The target is a MarR family transcriptional regulator from Vibrio.

Target sequence: MKQSRLRDNHKPIYAILWLLERSGGPDKPVPSSTLANLIERSVMTYELNRKNYNRTCRTLVEHGMLARIRDSHNGRVFFNLTDKSREIAEQCFLDVFNMPLEAFLRGE

The binder is a 118-residue nanobody, numbered sequentially rather than by an antibody scheme.

Starting sequence: QVQLVESGGGLVRPGGSLRLSCAASGSISSMDVLGWYRQAPGKQRELVARIIFELVTTYADSVKGRFTISRDNAKNAVYLQMNSLKPEDTAVYYCNAIKLGRIKYNYWGQGTQVTVSS

Predicted starting complex, target first:
């Protein structure tokens, strides 16, 4: 109950982006729809509210916590971490997946 | 419960090729991470290749350009194509699959021996 005072979607957003960045490098922004699907599959025990997810992403971009990239050719929206969100991304990964990223990457 | 079984290991001369296969008893399409690790005698197990969220494929520096990881969801299998093999590639190779969540499920195969020798 008290755990929900933070929006459910912000920690999973950072956790998944952090895993992908640490695994494949920072130059691969993630499509918004793909990120939502990964959160729903790997983090949620119920269907992700996509309107709430979209609002959360917009708010995070406005606060400099998420970088928004728009493909000028097809209009697709992509996200990356910012320096601000990288500062807390490891803790968000730990909070969401209950293990340090390094342990995860070792296959523990 | 998912069981992983590796096959395709063996003895090969330097410069040769092998293809490792990993058959899964459960669906691999639901796994978040699929990978190959190897362990040589007296050394720690090391990452060889990994697919994360079907988006990111990573390789150990020592195998880049020579090895290719792939998955076939229809055959429920993971593969490691190994080309230009070197004696340094000699090891037991293990298949790994991980499902993330509040509870992590981490599955390992029993391993298949690869020996690269003149």
């Amino acid at each position: 109950m008290k755990q929900s005072r933070l929006r459910d979607n912000h920690k999973p957003i950072y956790a998944i982006l952090w895993l992908l960045e640490r695994s494949g490098g920072p130059d691969k922004p993630v499509p918004s729809s793909t990120l939502a699907n990964l959160i729903e599959r790997s983090v949620m025990t119920y269907e992700l509210n996509r309107k709430n997810y979209n609002r959360t992403c917009r708010t995070l971009v406005e606060h400099g916590m998420l970088a928004r990239i728009r493909d000028s050719h097809n209009g697709r929206v992509f996200f990356n971490l910012t320096d601000k969100s990288r500062e807390i991304a490891e803790q968000c990964f730990l909070d969401v997946f209950n293990m340090p990223l390094e342990a995860f990457l070792r296959g523990e | 419960q998912v069981q992983l079984v590796e096959s395709g290991g063996g003895l090969v001369r330097p410069g040769g090729s092998l293809r490792l296969s990993c058959a899964a008893s459960g669906s691999i399409s639901s796994m978040d991470v699929l990978g190959w690790y190897r362990q040589a005698p007296g050394k720690q197990r090391e990452l060889v290749a990994r697919i994360i969220f079907e988006l990111v494929t990573t390789y150990a520096d020592s195998v880049k350009g020579r090895f290719t990881i792939s998955r076939d969801n229809a055959k429920n299998a993971v593969y490691l194509q190994m080309n230009s093999l070197k004696p340094e590639d000699t090891a037991v190779y293990y298949c790994n699959a991980i499902k993330l969540g509040r509870i992590k499920y981490n599955y390992w195969g029993q391993g298949t021996q690869v020996t690269v020798s003149s």

The site is mostly helical. It includes the target's hydrophobic Ile16, Leu19, Leu20, Leu38, Phe97 and Phe104, along with its polar Arg41 and Ser42. Every structure here is modelled and every swap's effect is inferred from the predicted interface, so nothing is measured. Each mutant is built on and compared with the template, the best design so far.

## Mutant 1

Q: Binder Asp32 forms a salt bridge with target Arg41 and a hydrogen bond with Ser42, while binder Phe53 rests against target Ile16, Leu19, Leu20 and Leu38. Is D32T+F53L likely to strengthen binding?

A: No, it is predicted to weaken it. Leu53 keeps the same partners, but Thr32 only grazes target Leu19 and Phe104. The lost polar contacts may be responsible, though the swaps are not tested separately.

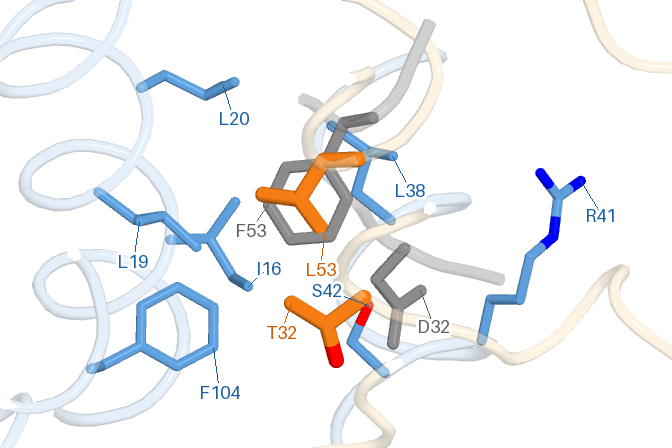
D32T+F53L near target Leu19, Leu38 and Arg41, with old side chains gray, new ones orange and target residues blue. In every panel, a dashed line is a polar contact in that particular model; a bond that most other predictions lack is treated as absent in the text.

## Mutant 2

Q: Binder Ile52 touches target Leu19, part of the hydrophobic patch under binder Phe53. Does I52N+F53W weaken or strengthen the association?

A: It greatly weakens the predicted association, leaving no reliable pose. Asparagine may be too polar for this patch, or tryptophan too large.

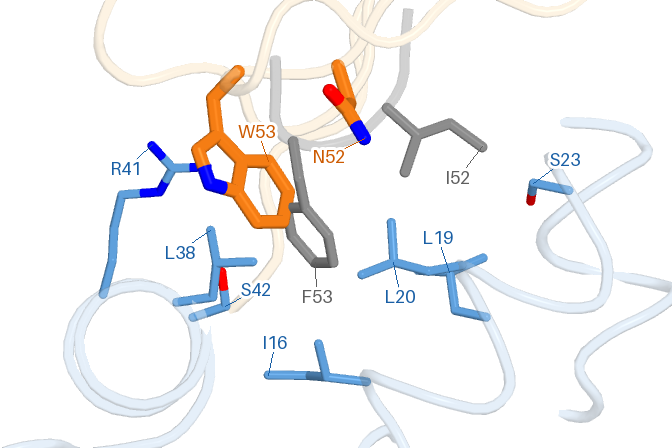
I52N+F53W laid onto the template's pose, near target Ile16, Leu19, Leu20 and Leu38.

## Mutant 3

Q: Binder Ile52 meets target Leu19, and binder Lys104 touches target Met99 and hydrogen-bonds to the Glu108 backbone. Would I52V+K104A disrupt binding?

A: No, modelled binding looks undisturbed, and the template stays. Val52 reaches target Leu19 and Ser23, while Ala104 only brushes Met99, suggesting that the lysine's contacts are dispensable.

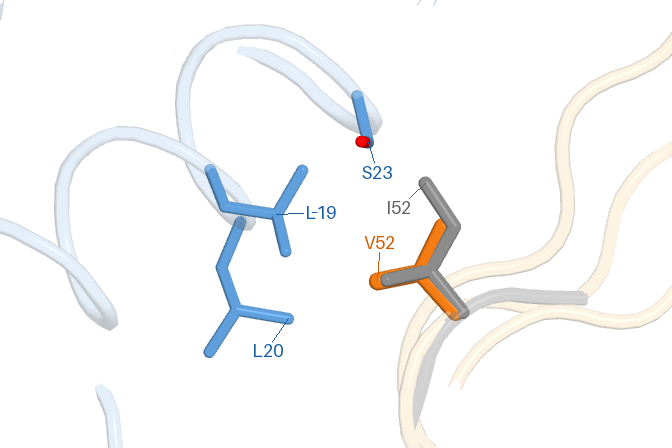
I52V beside target Leu19, Leu20 and Ser23.

## Mutant 4

Q: Binder Phe53 covers the hydrophobic patch, and binder Leu100 lies against target Phe97 and Phe104. What happens to binding with F53G+L100I?

A: Predicted binding falls sharply, and the binder's placement becomes uncertain. Removing the ring seems costlier than reshaping a leucine, but either could contribute.

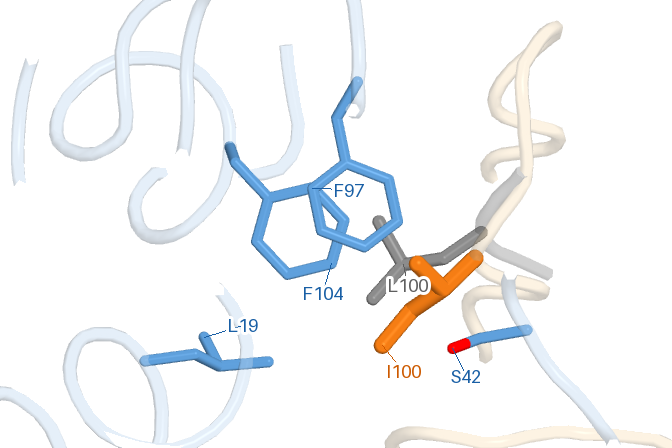
L100I near target Phe97 and Phe104.

## Mutant 5

Q: Binder Phe53 sits on the patch, while binder Thr58 skims target Ser23. How does F53Y+T58G fare against the template?

A: It fares about equally in the prediction and is not kept. Tyr53 retains target Ile16, Leu19 and Leu38, loses Leu20 and hydrogen-bonds to Ser42. A similar ring apparently does a similar job.

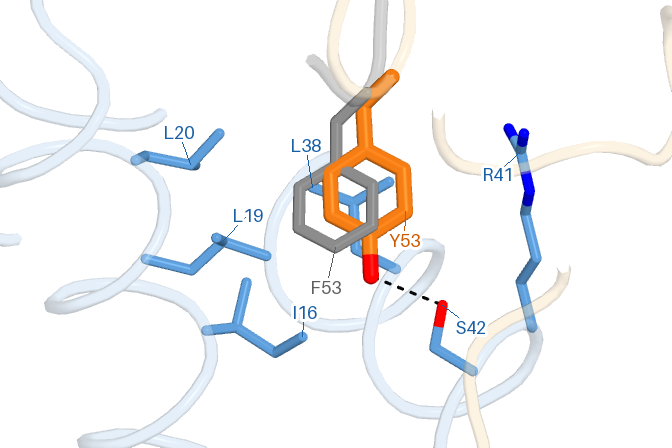
F53Y among target Ile16, Leu19, Leu38 and Ser42.

## Mutant 6

Q: Binder Phe53 has hydrophobic partners, and binder Arg102 hydrogen-bonds to the target's Asp95 backbone. Is F53K+R102K likely to strengthen binding?

A: No, binding is expected to be far weaker, with no dependable pose. Burying lysine's charge among leucines is a plausible cause.

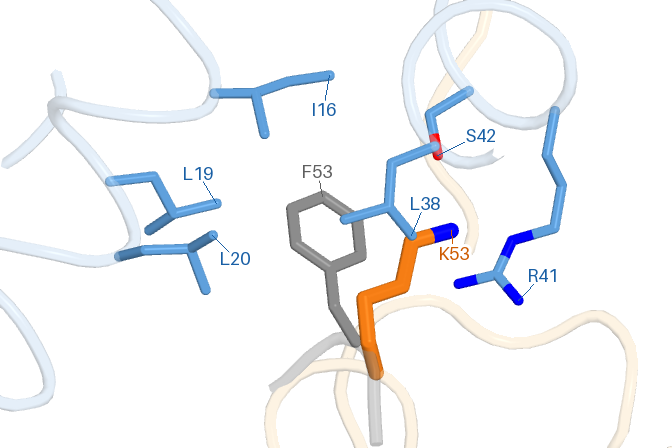
F53K laid onto the template's pose, near target Leu19, Leu20 and Leu38.

## Mutant 7

Q: Binder Val33 contacts target Phe104, and binder Val56 contacts target Ser23 and Gly24. Does V33M+V56L weaken or strengthen the association?

A: It weakens it in the model. Both larger residues keep their partners, but binder Ile52 loses target Leu19, so the added bulk may disturb neighbouring packing.

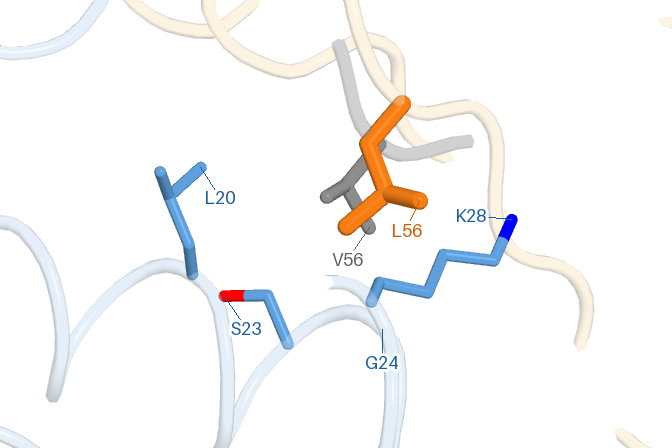
V56L beside target Ser23 and Gly24.

## Mutant 8

Q: Binder Val33 leans on target Phe104, and binder Phe53 on the patch around target Leu19. Would V33Y+F53V disrupt binding?

A: Yes, predicted binding is severely disrupted. The pose shifts, Tyr33 hydrogen-bonds to target Ser23, and Val53 finds no lasting partner. Valine may be too short for the patch, and tyrosine too bulky for the old fit.

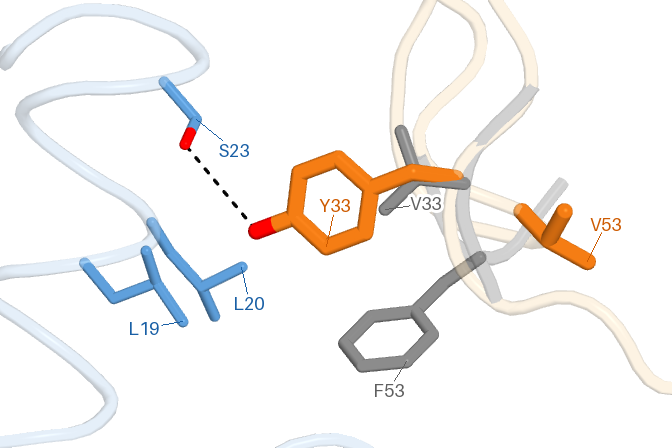
V33Y+F53V near target Leu19, Leu20 and Ser23, with the old binder laid onto the new pose.

## Mutant 9

Q: Binder Leu55 touches target Leu20 and Thr34, while binder Asn106 grazes target Gly107 and Glu108. What happens to binding with L55P+N106R?

A: Computed binding decreases steeply, and no convincing pose emerges. Proline may distort the CDR2 loop, although arginine could share the blame.

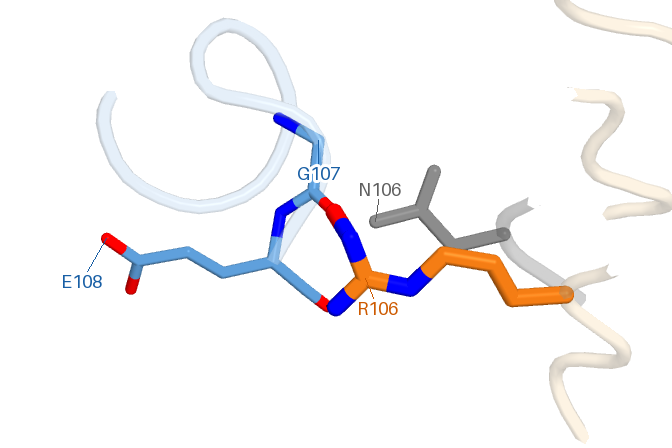
N106R near target Gly107 and Glu108.

## Mutant 10

Q: Binder Asp32 engages target Arg41 and Ser42, and binder Ile98 touches target Phe104. How does D32G+I98F fare?

A: It is predicted to fare worse. Phe98 reaches target Met99 as well as Phe104, but Gly32 holds nothing. The extra packing seemingly cannot replace the salt bridge and hydrogen bond.

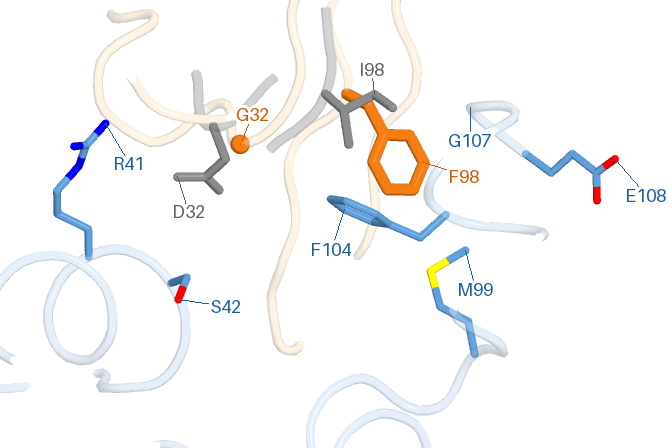
D32G+I98F with target Arg41, Ser42, Met99 and Phe104.

## Mutant 11

Q: In CDR3, binder Lys104 contacts target Met99 and the Glu108 backbone, while binder Tyr105 has no regular partner. Is K104S+Y105L likely to strengthen binding?

A: Yes, predicted binding improves, and this becomes the template. Ser104 only brushes target Phe97 and Met99, and binder Leu105 makes no lasting contact. Binder Met31 and Thr58 gain hydrogen bonds to target Arg41 and Ser23, respectively, while binder Asp32 and Arg102 lose theirs to target Ser42 and Asp95. This exchange does not clearly explain the gain.

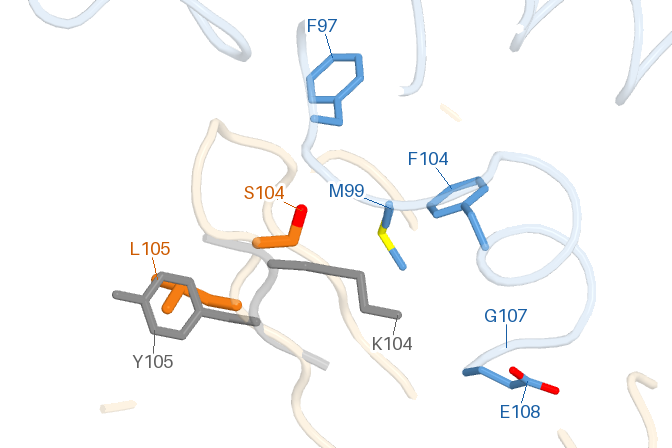
K104S+Y105L near target Phe97, Met99 and Glu108.

## Mutant 12

Q: In CDR1, binder Ile28 has no consistent contact, and binder Met31 hydrogen-bonds through its backbone to target Arg41. Does I28L+M31F weaken or strengthen the association?

A: It does neither in the model, so the template stands. Leu28 remains unengaged and Phe31 keeps the bond, presumably because it needs no particular side chain.

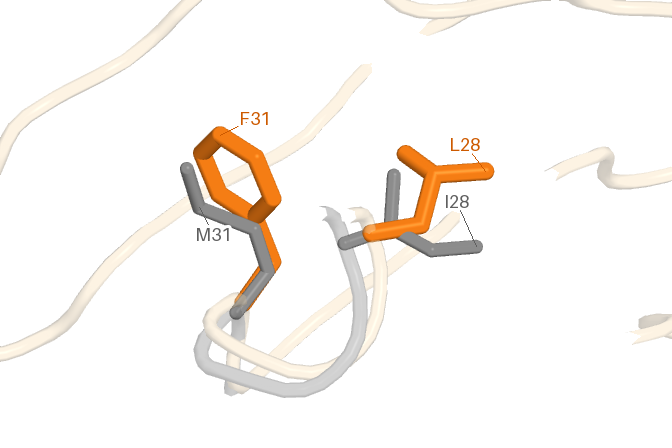
I28L+M31F, with no target residue close enough to draw.

## Mutant 13

Q: The backbone of binder Met31 bonds to target Arg41, and binder Asn106 skims target Gly107 and Glu108. Would M31F+N106D disrupt binding?

A: No, it enhances predicted binding and becomes the template. Phe31 only grazes Arg41, and Asp106 has no stable partner. However, the backbone of binder Ser29 now bonds to target Arg41, binder Asp32 regains target Ser42, and binder Arg50 moves its hydrogen bond from the target's Leu105 backbone to that of Phe104. Binder Thr58 loses its bond. The benefit looks indirect, and neither swap is isolated.

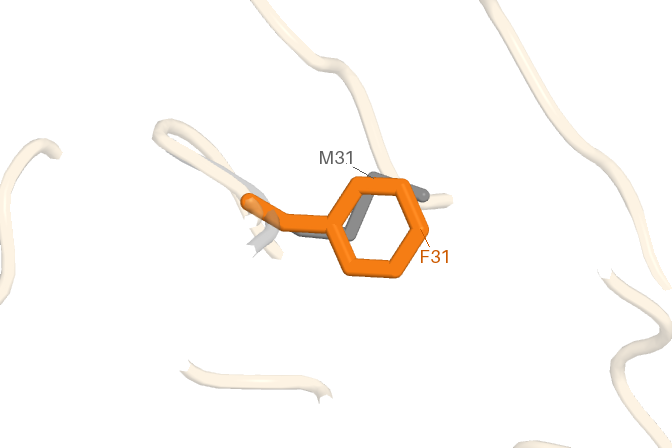
M31F, with no target residue near enough to show.

## Mutant 14

Q: Binder Asp32 holds target Arg41 and Ser42, and binder Leu55 rests on target Leu20. What happens to binding with D32P+L55I?

A: Expected binding drops greatly, without a trustworthy pose. Proline removes the charge and constrains the backbone, either of which could unsettle CDR1.

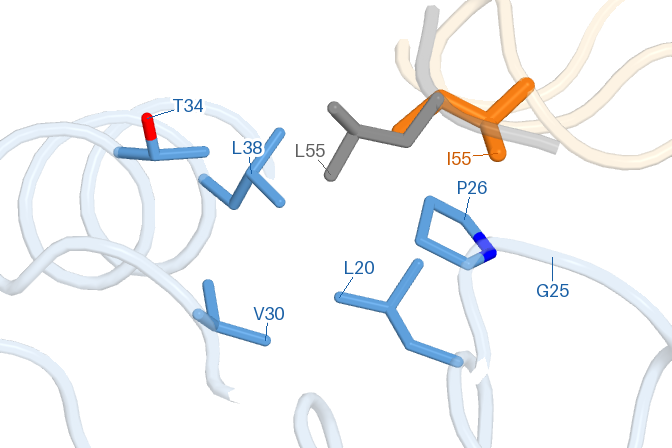
L55I near target Leu20, Thr34 and Leu38.

## Mutant 15

Q: Target Arg41 bonds to the backbone of binder Ser29 and forms a salt bridge with binder Glu54. How does S29W+E54L fare?

A: It fares worse in the prediction. Trp29 preserves the backbone bond, but Leu54 loses its hold on the target, making the missing salt bridge the likelier cause.

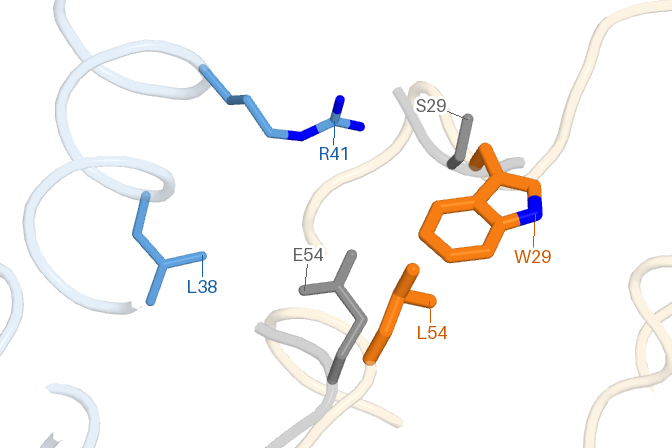
S29W+E54L beside target Leu38 and Arg41.

## Mutant 16

Q: Binder Arg50 lies against target Phe104 and bonds to its backbone, while binder Leu100 touches target Phe97 and Phe104. Is R50K+L100G likely to strengthen binding?

A: No, it is predicted to weaken it drastically, leaving the pose unresolved. Glycine offers the aromatic rings no side chain, and lysine may not reproduce arginine's geometry.

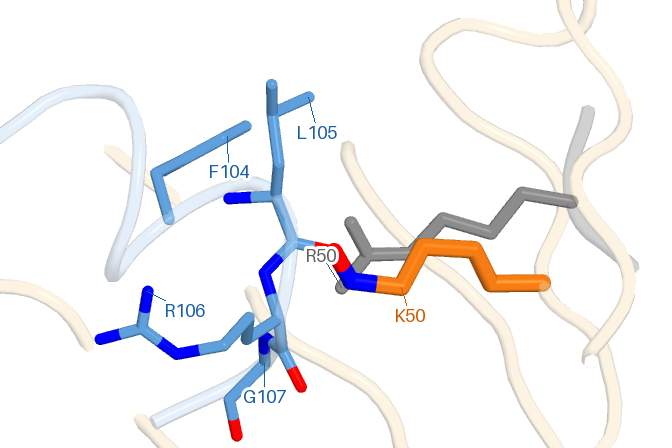
R50K near target Phe104 and Leu105.

## Mutant 17

Q: Binder Asp32 pairs with target Arg41 and Ser42, and binder Phe53 covers the hydrophobic patch. Does D32K+F53Y weaken or strengthen the association?

A: It weakens the computed association severely, and no pose is secure. Since Tyr53 is tolerated in mutant 5, suspicion falls on repulsion between binder Lys32 and target Arg41.

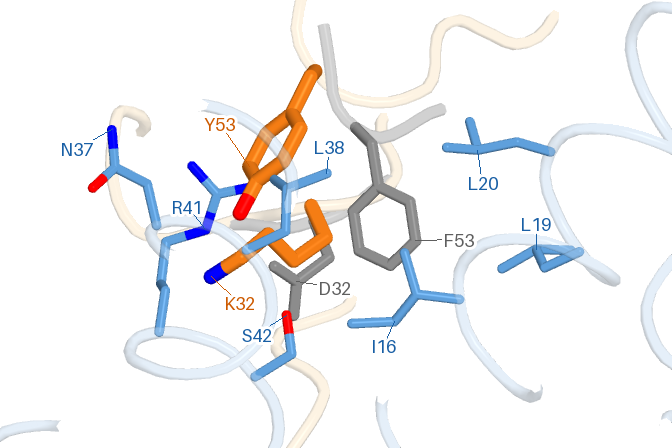
D32K+F53Y laid onto the template's pose, near target Leu38, Arg41 and Ser42.

## Mutant 18

Q: Binder Ile52 contacts target Leu19, and binder Ser104 just reaches target Met99. Would I52A+S104M disrupt binding?

A: Yes, modelled binding is badly disrupted, and the binder cannot be placed reliably. Alanine may be too small where valine suffices, though methionine could also interfere.

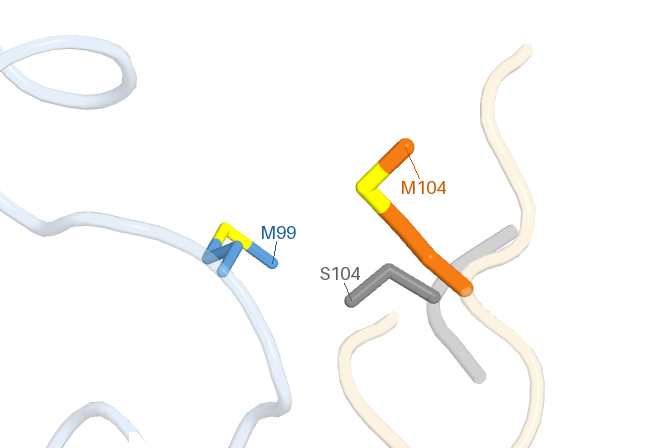
S104M laid onto the template's pose, beside target Met99.

## Mutant 19

Q: Binder Ser29 bonds through its backbone to target Arg41, and binder Arg50 grips target Phe104. What happens to binding with S29N+R50V?

A: Predicted binding decreases sharply. Asn29 merely brushes Arg41, Val50 has no lasting contact, and binder Leu55 and Val56 lose target Leu20 and Gly24. Arginine's reach may help seat the whole CDR2 loop.

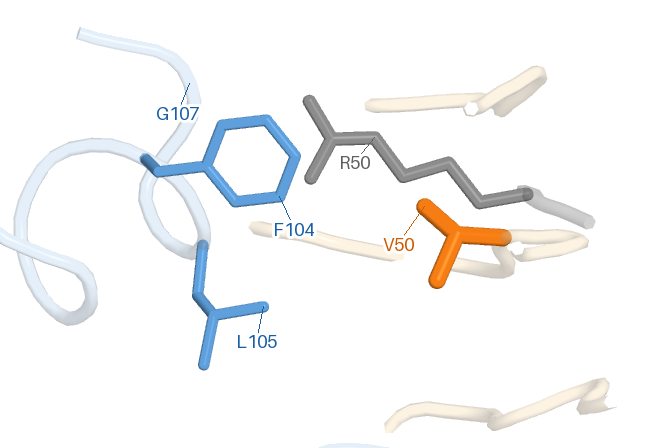
R50V near target Phe104, Leu105 and Gly107.

## What the target wants

The best design is mutant 13, which carries M31F+K104S+Y105L+N106D. It is predicted to bind far better than the start, with a confidently modelled interface.

Final sequence: QVQLVESGGGLVRPGGSLRLSCAASGSISSFDVLGWYRQAPGKQRELVARIIFELVTTYADSVKGRFTISRDNAKNAVYLQMNSLKPEDTAVYYCNAIKLGRISLDYWGQGTQVTVSS

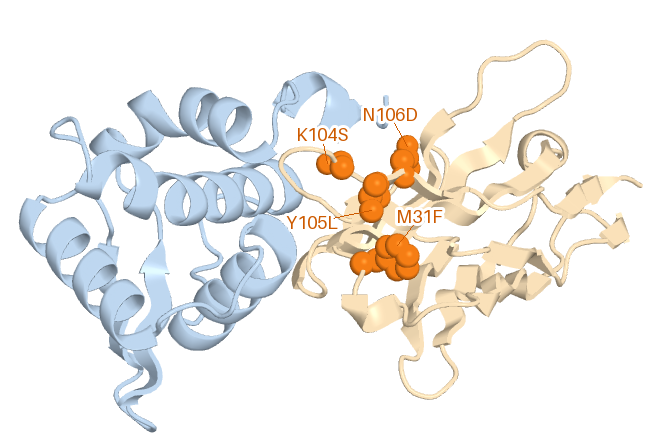
The final complex, with the target pale blue, the binder pale orange and side chains that differ from the start as orange spheres.

Because the swaps come in pairs, preferences at single positions are inferences. The predictions favor phenylalanine or tyrosine at binder position 53, against target Ile16, Leu19 and Leu38, supported by isoleucine or valine at 52, leucine at 55 and valine at 56. They favor the binder's acidic Asp32 and Glu54 facing target Arg41. Around target Phe104, they favor the binder's long Arg50 and aliphatic Val33, Ile98 and Leu100.

The predicted gains come from keeping this core and changing its margins, at binder positions 31 and 104 to 106. The predictions argue against losing either acid, putting a charged or small residue at 53, making 52 polar or tiny, shortening 50 or 100, enlarging 33, and placing proline at 32 or 55.